# A nanobody against a bacterial cytoplasmic protein, edit by edit

Some target surfaces ask a binder to do two things at once. This one sets greasy aromatic rings beside acidic side chains, so a binder must bury flat, water-shy surface while also answering negative charge. A side chain that suits one demand can easily fail the other.

The target is a cytoplasmic protein from Bacteria, and the binder is a nanobody. Everything here, poses and rankings alike, came from a structure prediction model; no assay was run.

Target sequence: MINHFEEAHRFSRFNRKSLESDSTCGCFYCIEIYHPEKIDDWADEDENTAICPYCGIDSVIGESSGYPITKEFLKSMHEVWF

Starting nanobody: QVQLQESGGGLVQPGGSLRLSCAASGSPISRYVNGWYRQVPGKERELVATITTSGKTIFADSARGRFTISRGNAKNTVYLQMNNLKPEDTAVYYCWSLKTSYPYEITWGQGTQVTVSS

A model of the two together, with the target as the first chain:
């Protein structure tokens, strides 16, 4: 059985290209929700993984993941991963 | 696994400065997100400052303009310079470190008391 909160994590890595087409993303560490244009720092050698501009952690997912970008969903992800 | 030890807390007058240090051992901190939280008794821990794996710094509104965060990779240490301290900055300050990428590992220090007395 797929746990949506566990599965959603894969969309937090190497997500620069998909985030460029999104209008909404959120951080599942600090639970801030914002437009991807706020992202001004990128992790990894290729700079392809978003870093949350509010807490500095590479825990950002966008609406293109297919998962709801809501405080409730992000908080549930937080409990699974942190 | 990384271990963290804070130092530099203490009692300071309003308007004064303190420099907190967070010495890491066990792993190089360059692969980690590092930062400082603070906690007033009865309240939730609040983020004060973060330094990312790329070296970018992020501050809570309450710290912006007064605090700076830096990393000394050769000494494997994270620093928080706190200037123009106010009584509302009184708290236990915890350094923390987060290994990026799954599996996430969060390590907290034991905390160091900062007291700003009027």
């Amino acid at each position: 059985m797929i746990n949506h909160f566990e599965e959603a994590h894969r969309f937090s890595r190497f997500n620069r290209k998909s985030l460029e087409s999104d209008s909404t993303c959120g951080c599942f560490y600090c639970i801030e929700i914002y437009h991807p244009e706020k992202i001004d720092d990128w992790a990894d050698e290729d700079e392809n993984t978003a870093i949350c501009p509010y807490c500095g952690i590479d825990s950002v997912i966008g609406e293109s993941s297919g998962y709801p970008i809501t405080k409730e969903f992000l908080k549930s992800m937080h409990e699974v991963w942190f | 696994q990384v271990q963290l030890q804070e130092s530099g807390g203490g009692l300071v007058q309003p308007g004064g400065s303190l420099r907190l240090s967070c010495a890491a051992s066990g792993s190089p901190i360059s692969r980690y997100v590092n930062g400082w939280y603070r906690q007033v008794p009865g309240k939730e821990r609040e983020l004060v400052a973060t330094i990312t794996t790329s070296g970018k710094t992020i501050f809570a509104d309450s710290a912006r303009g007064r605090f700076t965060i830096s990393r000394g990779n050769a000494k494997n240490t994270v620093y928080l310079q706190m200037n123009n301290l106010k009584p509302e900055d009184t708290a236990v300050y915890y350094c923390w470190s987060l290994k990026t990428s799954y599996p996430y590992e969060i390590t907290w220090g034991q905390g160091t008391q900062v007291t700003v007395s009027s």

Residues are counted straight along each chain, not by an antibody numbering scheme. On the target, the rings are F28, Y29, W42, Y54, W81 and F82, the acids are D40, D41 and D58, and R13 adds a lone positive charge near H9 and S12. The starting nanobody met D40 and D41 with its second loop (CDR2), and H9, I57, D58 and W81 with its third (CDR3). Each variant below was built on the incumbent, the best design up to that point.

## 1. K56R + S101E + I106L

In the starting design, K56 in CDR2 lay against the target's D40 and D41 and formed a salt bridge with D40. In CDR3, S101 only grazed D58, and I106 made light contact with Y29 and F82. The edits kept the charge at 56, added a negative one at 101 and reshaped a greasy side chain at 106.

The variant ranked lower than the incumbent, which stayed in place. The model could not place it confidently, so there were no new contacts to read. The glutamate may have been unwelcome near the acidic D58, but the three edits were never separated.

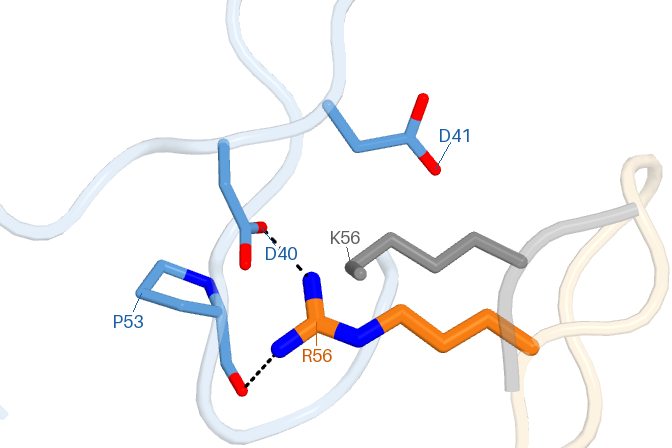
K56R near the target's D40, D41 and P53, with the old side chain in gray, the new one in orange and the target's residues in blue. Each close-up shows one of several predicted models, with close polar atoms joined by dashes; the text follows the consensus of the predictions, so the two can differ.

## 2. T52N

T52, in CDR2, hydrogen-bonded to the target's D41 and rested on G56. Asparagine is also polar, but a little larger.

Predicted binding was weaker, and the incumbent held. No trustworthy pose came back to show what N52 did. Polarity alone was evidently not enough here, and the contacts don't say why.

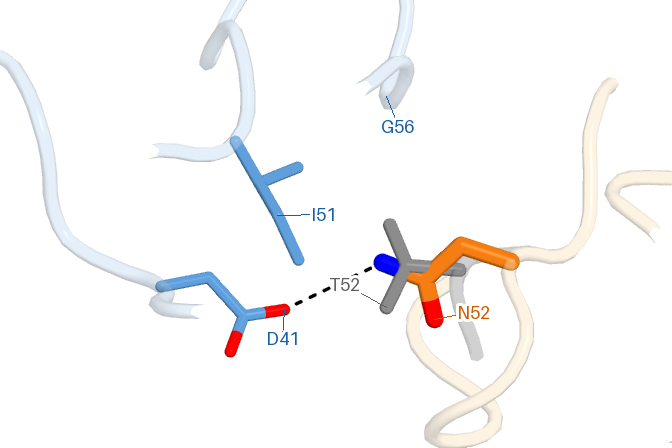
T52N, with the target's D41, I51 and G56.

## 3. T52L + I58L + S101Y

This variant put a purely greasy side chain at 52, in place of the threonine that bonded to D41. I58, also in CDR2, packed on the target's Y54 and changed only in shape. S101, with its faint touch on D58, became a large aromatic.

The combination was computed to be unfavorable next to the incumbent, which was kept. Its placement was too uncertain to interpret. Leucine cannot replace threonine's hydrogen bond to D41, which may have contributed, though the other two edits could have mattered as well.

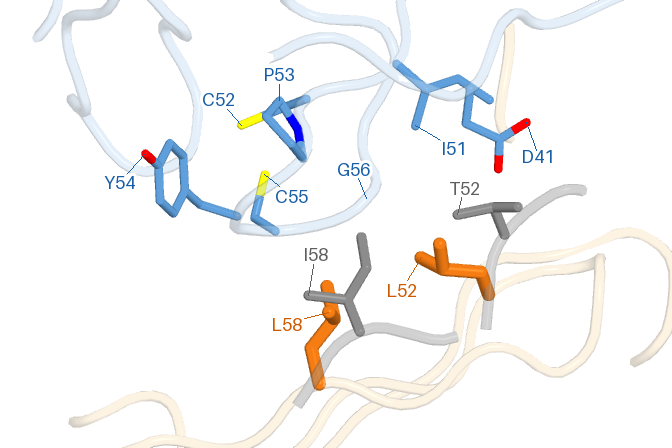
T52L and I58L, with the target's D41, I51, C52, P53, Y54, C55 and G56.

## 4. T52I

Here position 52 changed alone. Isoleucine is branched like threonine but has no hydroxyl, so the question was whether shape could stand in for the bond to D41.

It ranked lower, and T52 remained in the incumbent. Again the model offered no dependable pose. The likely reason is the lost polar group, which left D41 without its partner at this position.

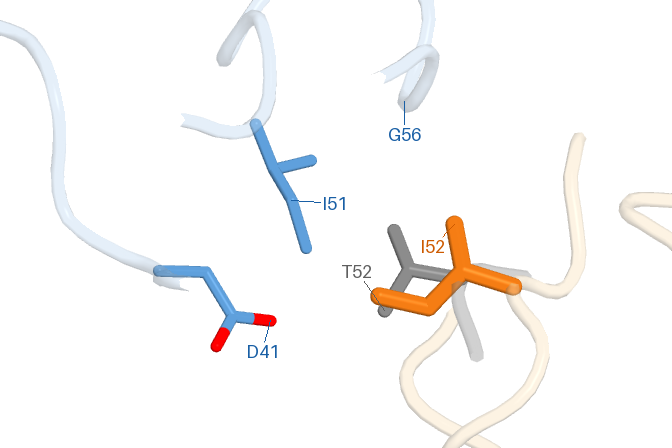
T52I, with the target's D41, I51 and G56.

## 5. Y104D

Y104 sat at the heart of the CDR3 contact. Its ring packed on the target's H9, W81 and F82, and its side chain hydrogen-bonded to H9 and to the backbone of D58. The edit swapped that ring for a short, negatively charged side chain.

Predicted binding weakened, and the incumbent was unchanged. The variant's own pose was not reliable. Aspartate has no ring to offer W81 and F82, and it brings a negative charge close to D58; either could account for the drop.

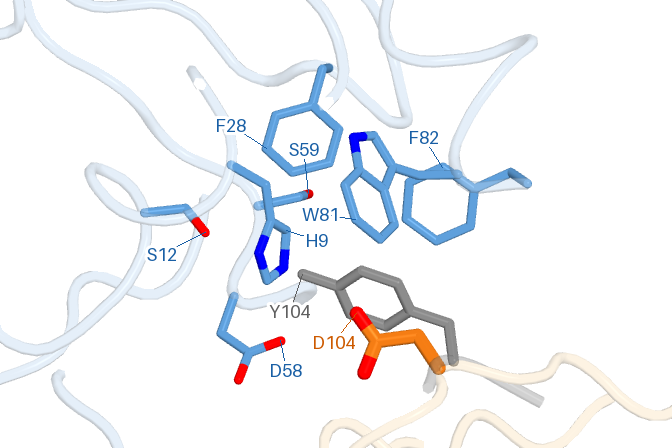
Y104D laid onto the earlier design's pose, with the target's H9, S12, F28, D58, S59, W81 and F82.

## 6. Y104W

The same tyrosine was next exchanged for tryptophan, a larger aromatic that can still form a hydrogen bond.

This variant ranked higher and became the incumbent. W104 kept its packing on H9, W81 and F82 and added F28. It gave up the bonds to H9 and to the backbone of D58, but gained one to the side chain of D58. The wider ring probably suited this aromatic patch better.

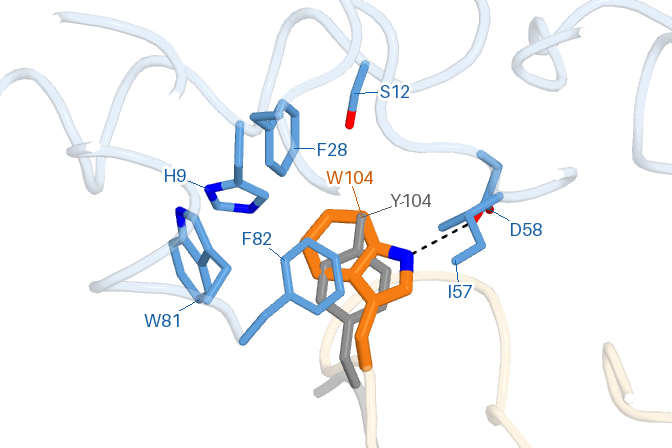
Y104W, with the target's H9, S12, F28, I57, D58, W81 and F82.

## 7. V33L

V33, in CDR1, had only a slight contact with the target's G56. Leucine kept the greasy character and added bulk.

The predicted loss was large, and the incumbent stood. No confident placement was available for L33. Extra size may simply not have been tolerated at this spot, though such a light contact hardly foretold so big an effect.

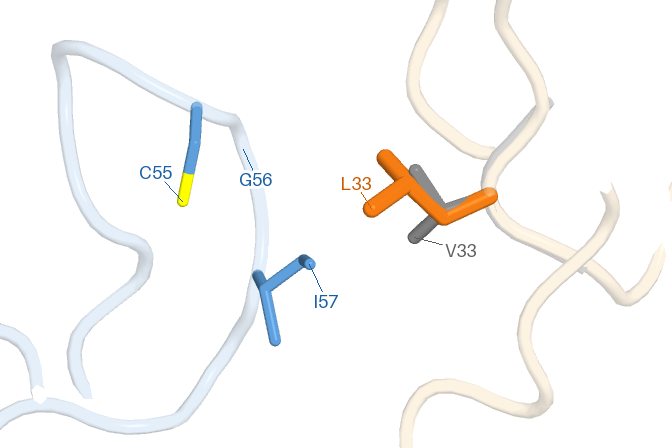
V33L, with the target's C55, G56 and I57.

## 8. V33I + I58H + Y102R

Three positions moved together. V33 still brushed G56, I58 packed on Y54, and Y102, in CDR3, packed on the target's H9 and W81. The edits enlarged the first, made the second polar and turned the third from aromatic to positively charged.

The variant ranked far lower, so nothing was carried forward. With no reliable pose and three changes at once, the fault could not be assigned. Added bulk at 33 was one candidate, in keeping with V33L.

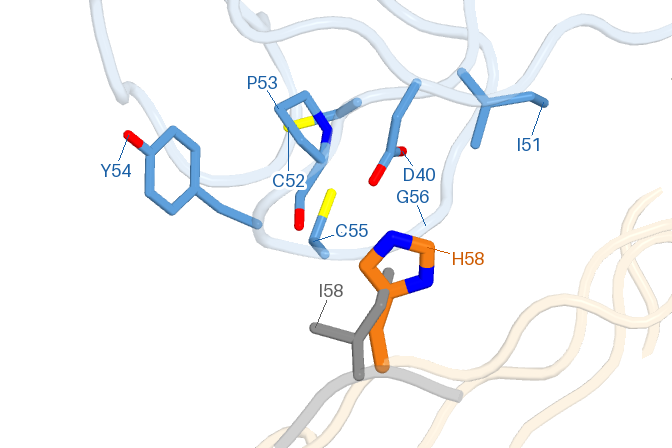
I58H, with the target's D40, I51, C52, P53, Y54, C55 and G56.

## 9. L98V

L98, in CDR3, packed on the target's I57. Valine is greasy too, but smaller.

It was computed to be favorable, and V98 joined the incumbent. V98 still packed on I57, while its neighbors shifted: V33 now packed on G56 and I57, and W96 on Y29, although T52 lost its packing on G56. The smaller side chain may have let the residues around it settle closer.

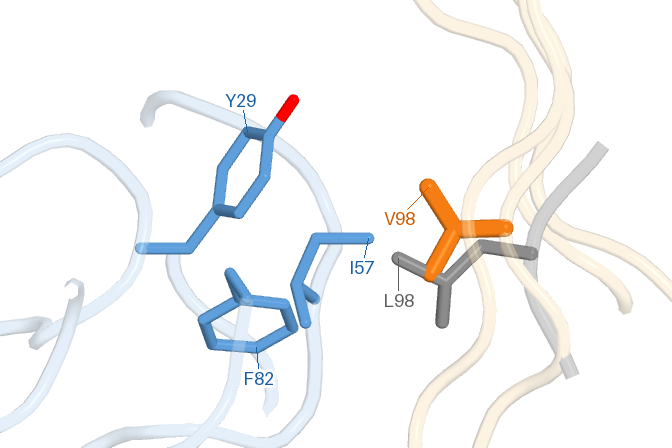
L98V, with the target's Y29, I57 and F82.

## 10. Y102R

Position 102 was now edited by itself. Y102 packed on H9 and W81, and arginine would trade that aromatic contact for a long, positively charged side chain.

Predicted binding was far stronger, and the variant took over as the incumbent. R102 formed a salt bridge with D58, and hydrogen bonds to S12 and to the backbones of S12 and D58. It also packed on R13 despite the like charge. Nearby, T100 packed on D58, P103 on W81 and W104 on I57, while the S101 backbone lost its bond to D58. Pairing a positive charge with D58 is the probable gain.

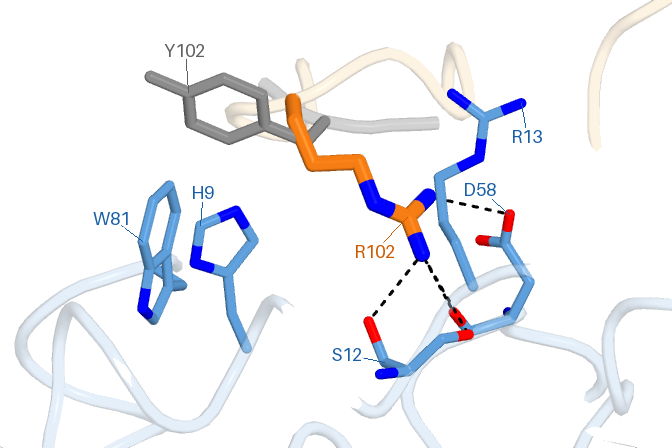
Y102R, with the target's H9, S12, R13, D58 and W81.

## 11. I58L

By this stage I58 packed on the target's P53 and Y54. Leucine has the same size and greasiness in a different shape.

The two ranked about level, so the incumbent kept its isoleucine. L58 stayed on P53 but exchanged Y54 for C55. One greasy contact seems to have made up for the other.

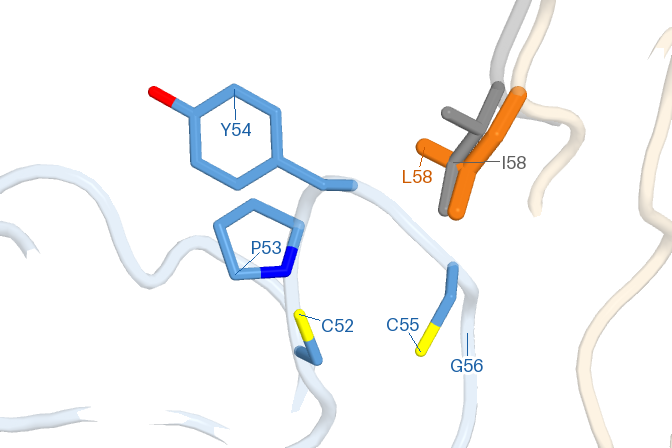
I58L, with the target's C52, P53, Y54, C55 and G56.

## 12. T53L + S54N + T100S

T53, in CDR2, barely met the target's I51. Its neighbor S54 hydrogen-bonded to D41, and in CDR3 T100 packed on D58. The edits made 53 greasy, lengthened the polar side chain at 54 and trimmed the one at 100.

The trio ranked higher, and all three edits entered the incumbent. N54 kept its bond to D41, packed on it too, and added a bond to the backbone of W42. S100 hydrogen-bonded to D58, whereas L53 found no steady contact. W104 gained packing on D58 and a backbone-to-backbone bond with W81; V33 lost its packing on G56, and R102 its bond to the backbone of S12. N54's extra reach may have helped, but no variant isolated it.

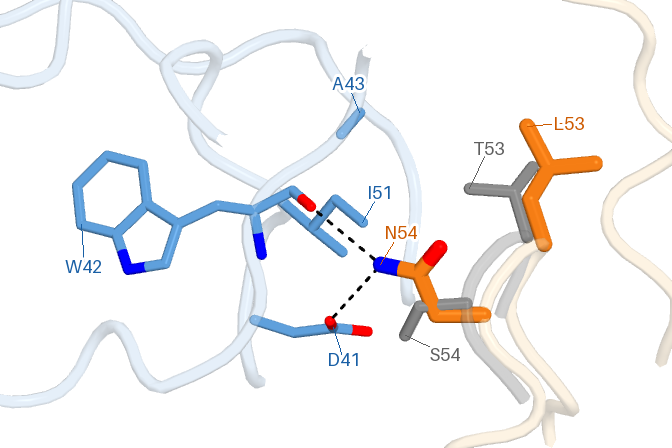
T53L and S54N, with the target's D41, W42, A43 and I51.

## 13. R102S

R102 now bridged to D58, bonded to its backbone and to S12, and packed on R13. Serine would keep some polarity but lose both length and charge.

Predicted binding was weaker, and R102 stayed. S102 made a hydrogen bond to H9, and the S101 backbone regained its bond to D58. Against that, P103 lost W81, and W104 lost its packing on I57 and D58. The missing charge opposite D58 is the likeliest cause.

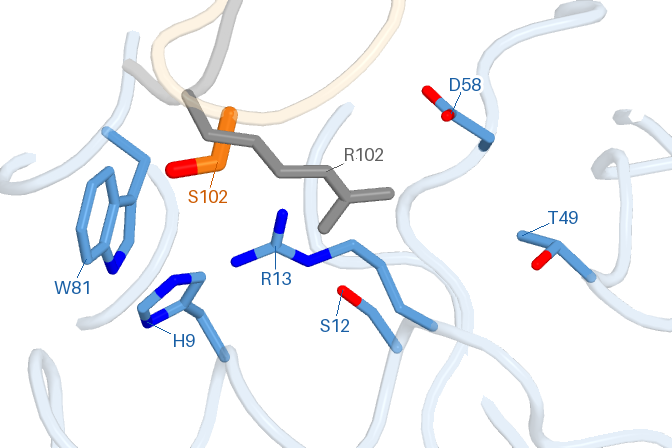
R102S, with the target's H9, S12, R13, T49, D58 and W81.

## 14. I106V

I106, late in CDR3, packed on the target's F82. Valine is a slightly smaller version of the same greasy side chain.

There was little to choose between them, and the incumbent was retained. V106 touched Y29 and F82 only lightly, and the framework residue Y37 lost its hydrogen bond to Y29. Neither change appeared to carry much predicted weight.

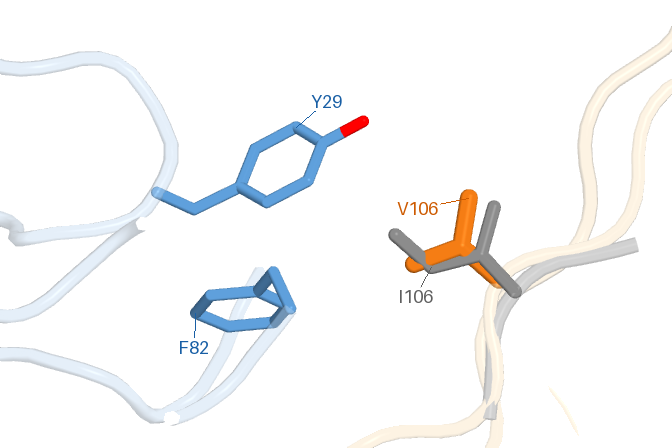
I106V, with the target's Y29 and F82.

## 15. N54E

N54 bonded to D41 and to the backbone of W42. Glutamate is longer and carries a negative charge.

The variant was computed to be strongly unfavorable, and N54 remained. The model gave no firm pose. Repulsion between E54 and the acidic D41 is the simplest explanation.

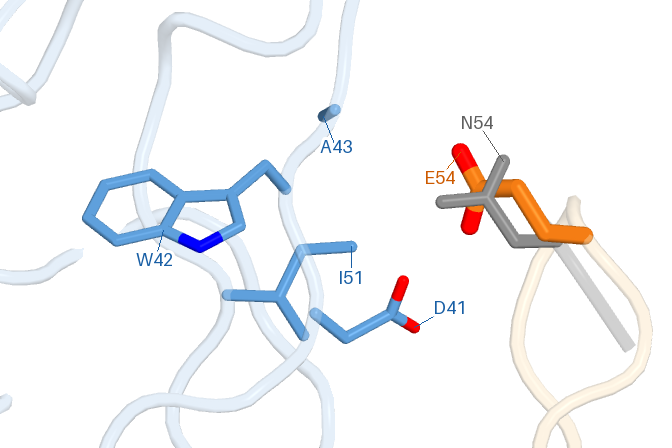
N54E laid onto the earlier design's pose, with the target's D41, W42, A43 and I51.

## 16. S100R + P103V + I106Y

All three edits fell in CDR3, where S100 bonded to D58, P103 packed on W81 and I106 packed on F82. They brought in a second arginine close to R102, a different small greasy residue and a large aromatic.

This variant ranked far lower, and the incumbent survived. Yet its contacts looked rich. R100 made a salt bridge with D58, bonded to S12 and to the backbones of S12 and D58, and packed on R13 and D58. V103 kept W81, and Y106 packed on F82 and bonded to its backbone. In exchange, W96 lost its bond to Y29, and R102 lost S12 and its closeness to R13. Crowding two positive charges near R13 may have hurt, but the contacts don't settle it.

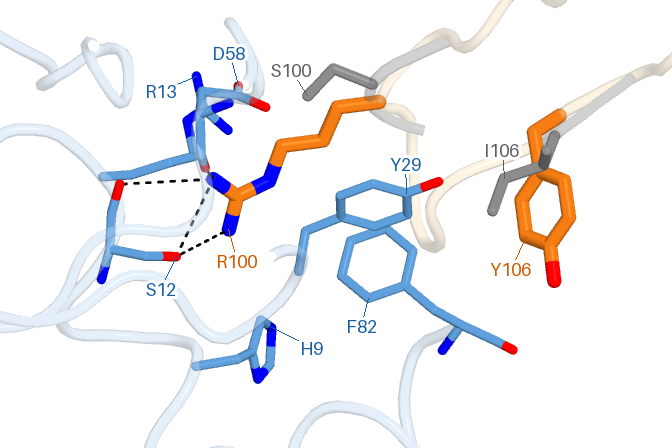
S100R and I106Y, with the target's H9, S12, R13, Y29, D58 and F82.

## The design that came through

The best design overall was the incumbent from T53L + S54N + T100S, which also carried Y104W, L98V and Y102R. It ranked far higher than the starting nanobody, with a confidently predicted interface.

Final nanobody: QVQLQESGGGLVQPGGSLRLSCAASGSPISRYVNGWYRQVPGKERELVATITLNGKTIFADSARGRFTISRGNAKNTVYLQMNNLKPEDTAVYYCWSVKSSRPWEITWGQGTQVTVSS

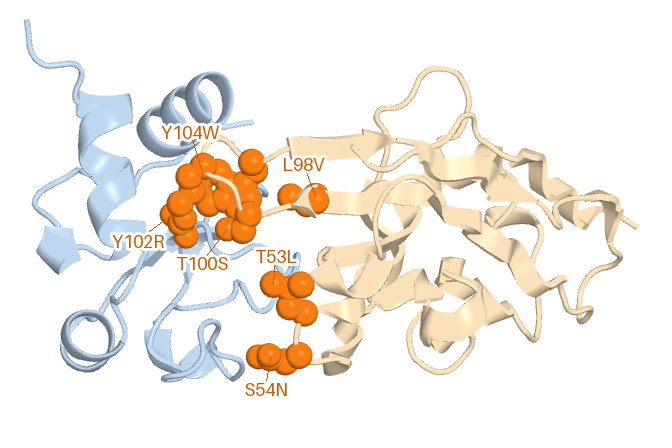
The whole final complex, with the target in pale blue, the binder in pale orange and the side chains that differ from the start as orange spheres.

## What this target wants from a binder

The predictions favored a large aromatic at 104, against F28, W81 and F82: tryptophan ranked above tyrosine, and tyrosine above aspartate. They favored a positive charge at 102, facing D58. Arginine alone beat tyrosine, and serine then lost to arginine; the one poor variant containing R102 changed two other positions as well.

Facing D41, threonine held at 52 against asparagine and isoleucine, and against leucine in a mixed variant. At 54, a neutral polar side chain was preferred: asparagine arrived in a favorable trio, while glutamate alone fared far worse. K56 kept its salt bridge with D40, but arginine there was never tested alone.

Small greasy residues suited 33 and 98, near I57. Leucine was clearly disfavored at 33, and isoleucine appeared only in a losing trio. Positions 58 and 106 accepted a modest change of greasy shape, I58L and I106V, at little predicted cost.

The things to avoid are negative charge facing D41 or D58, and added bulk at 33. A second arginine at 100 is doubtful, though it too was tried only in company. That variant also showed that a longer list of contacts need not mean stronger predicted binding.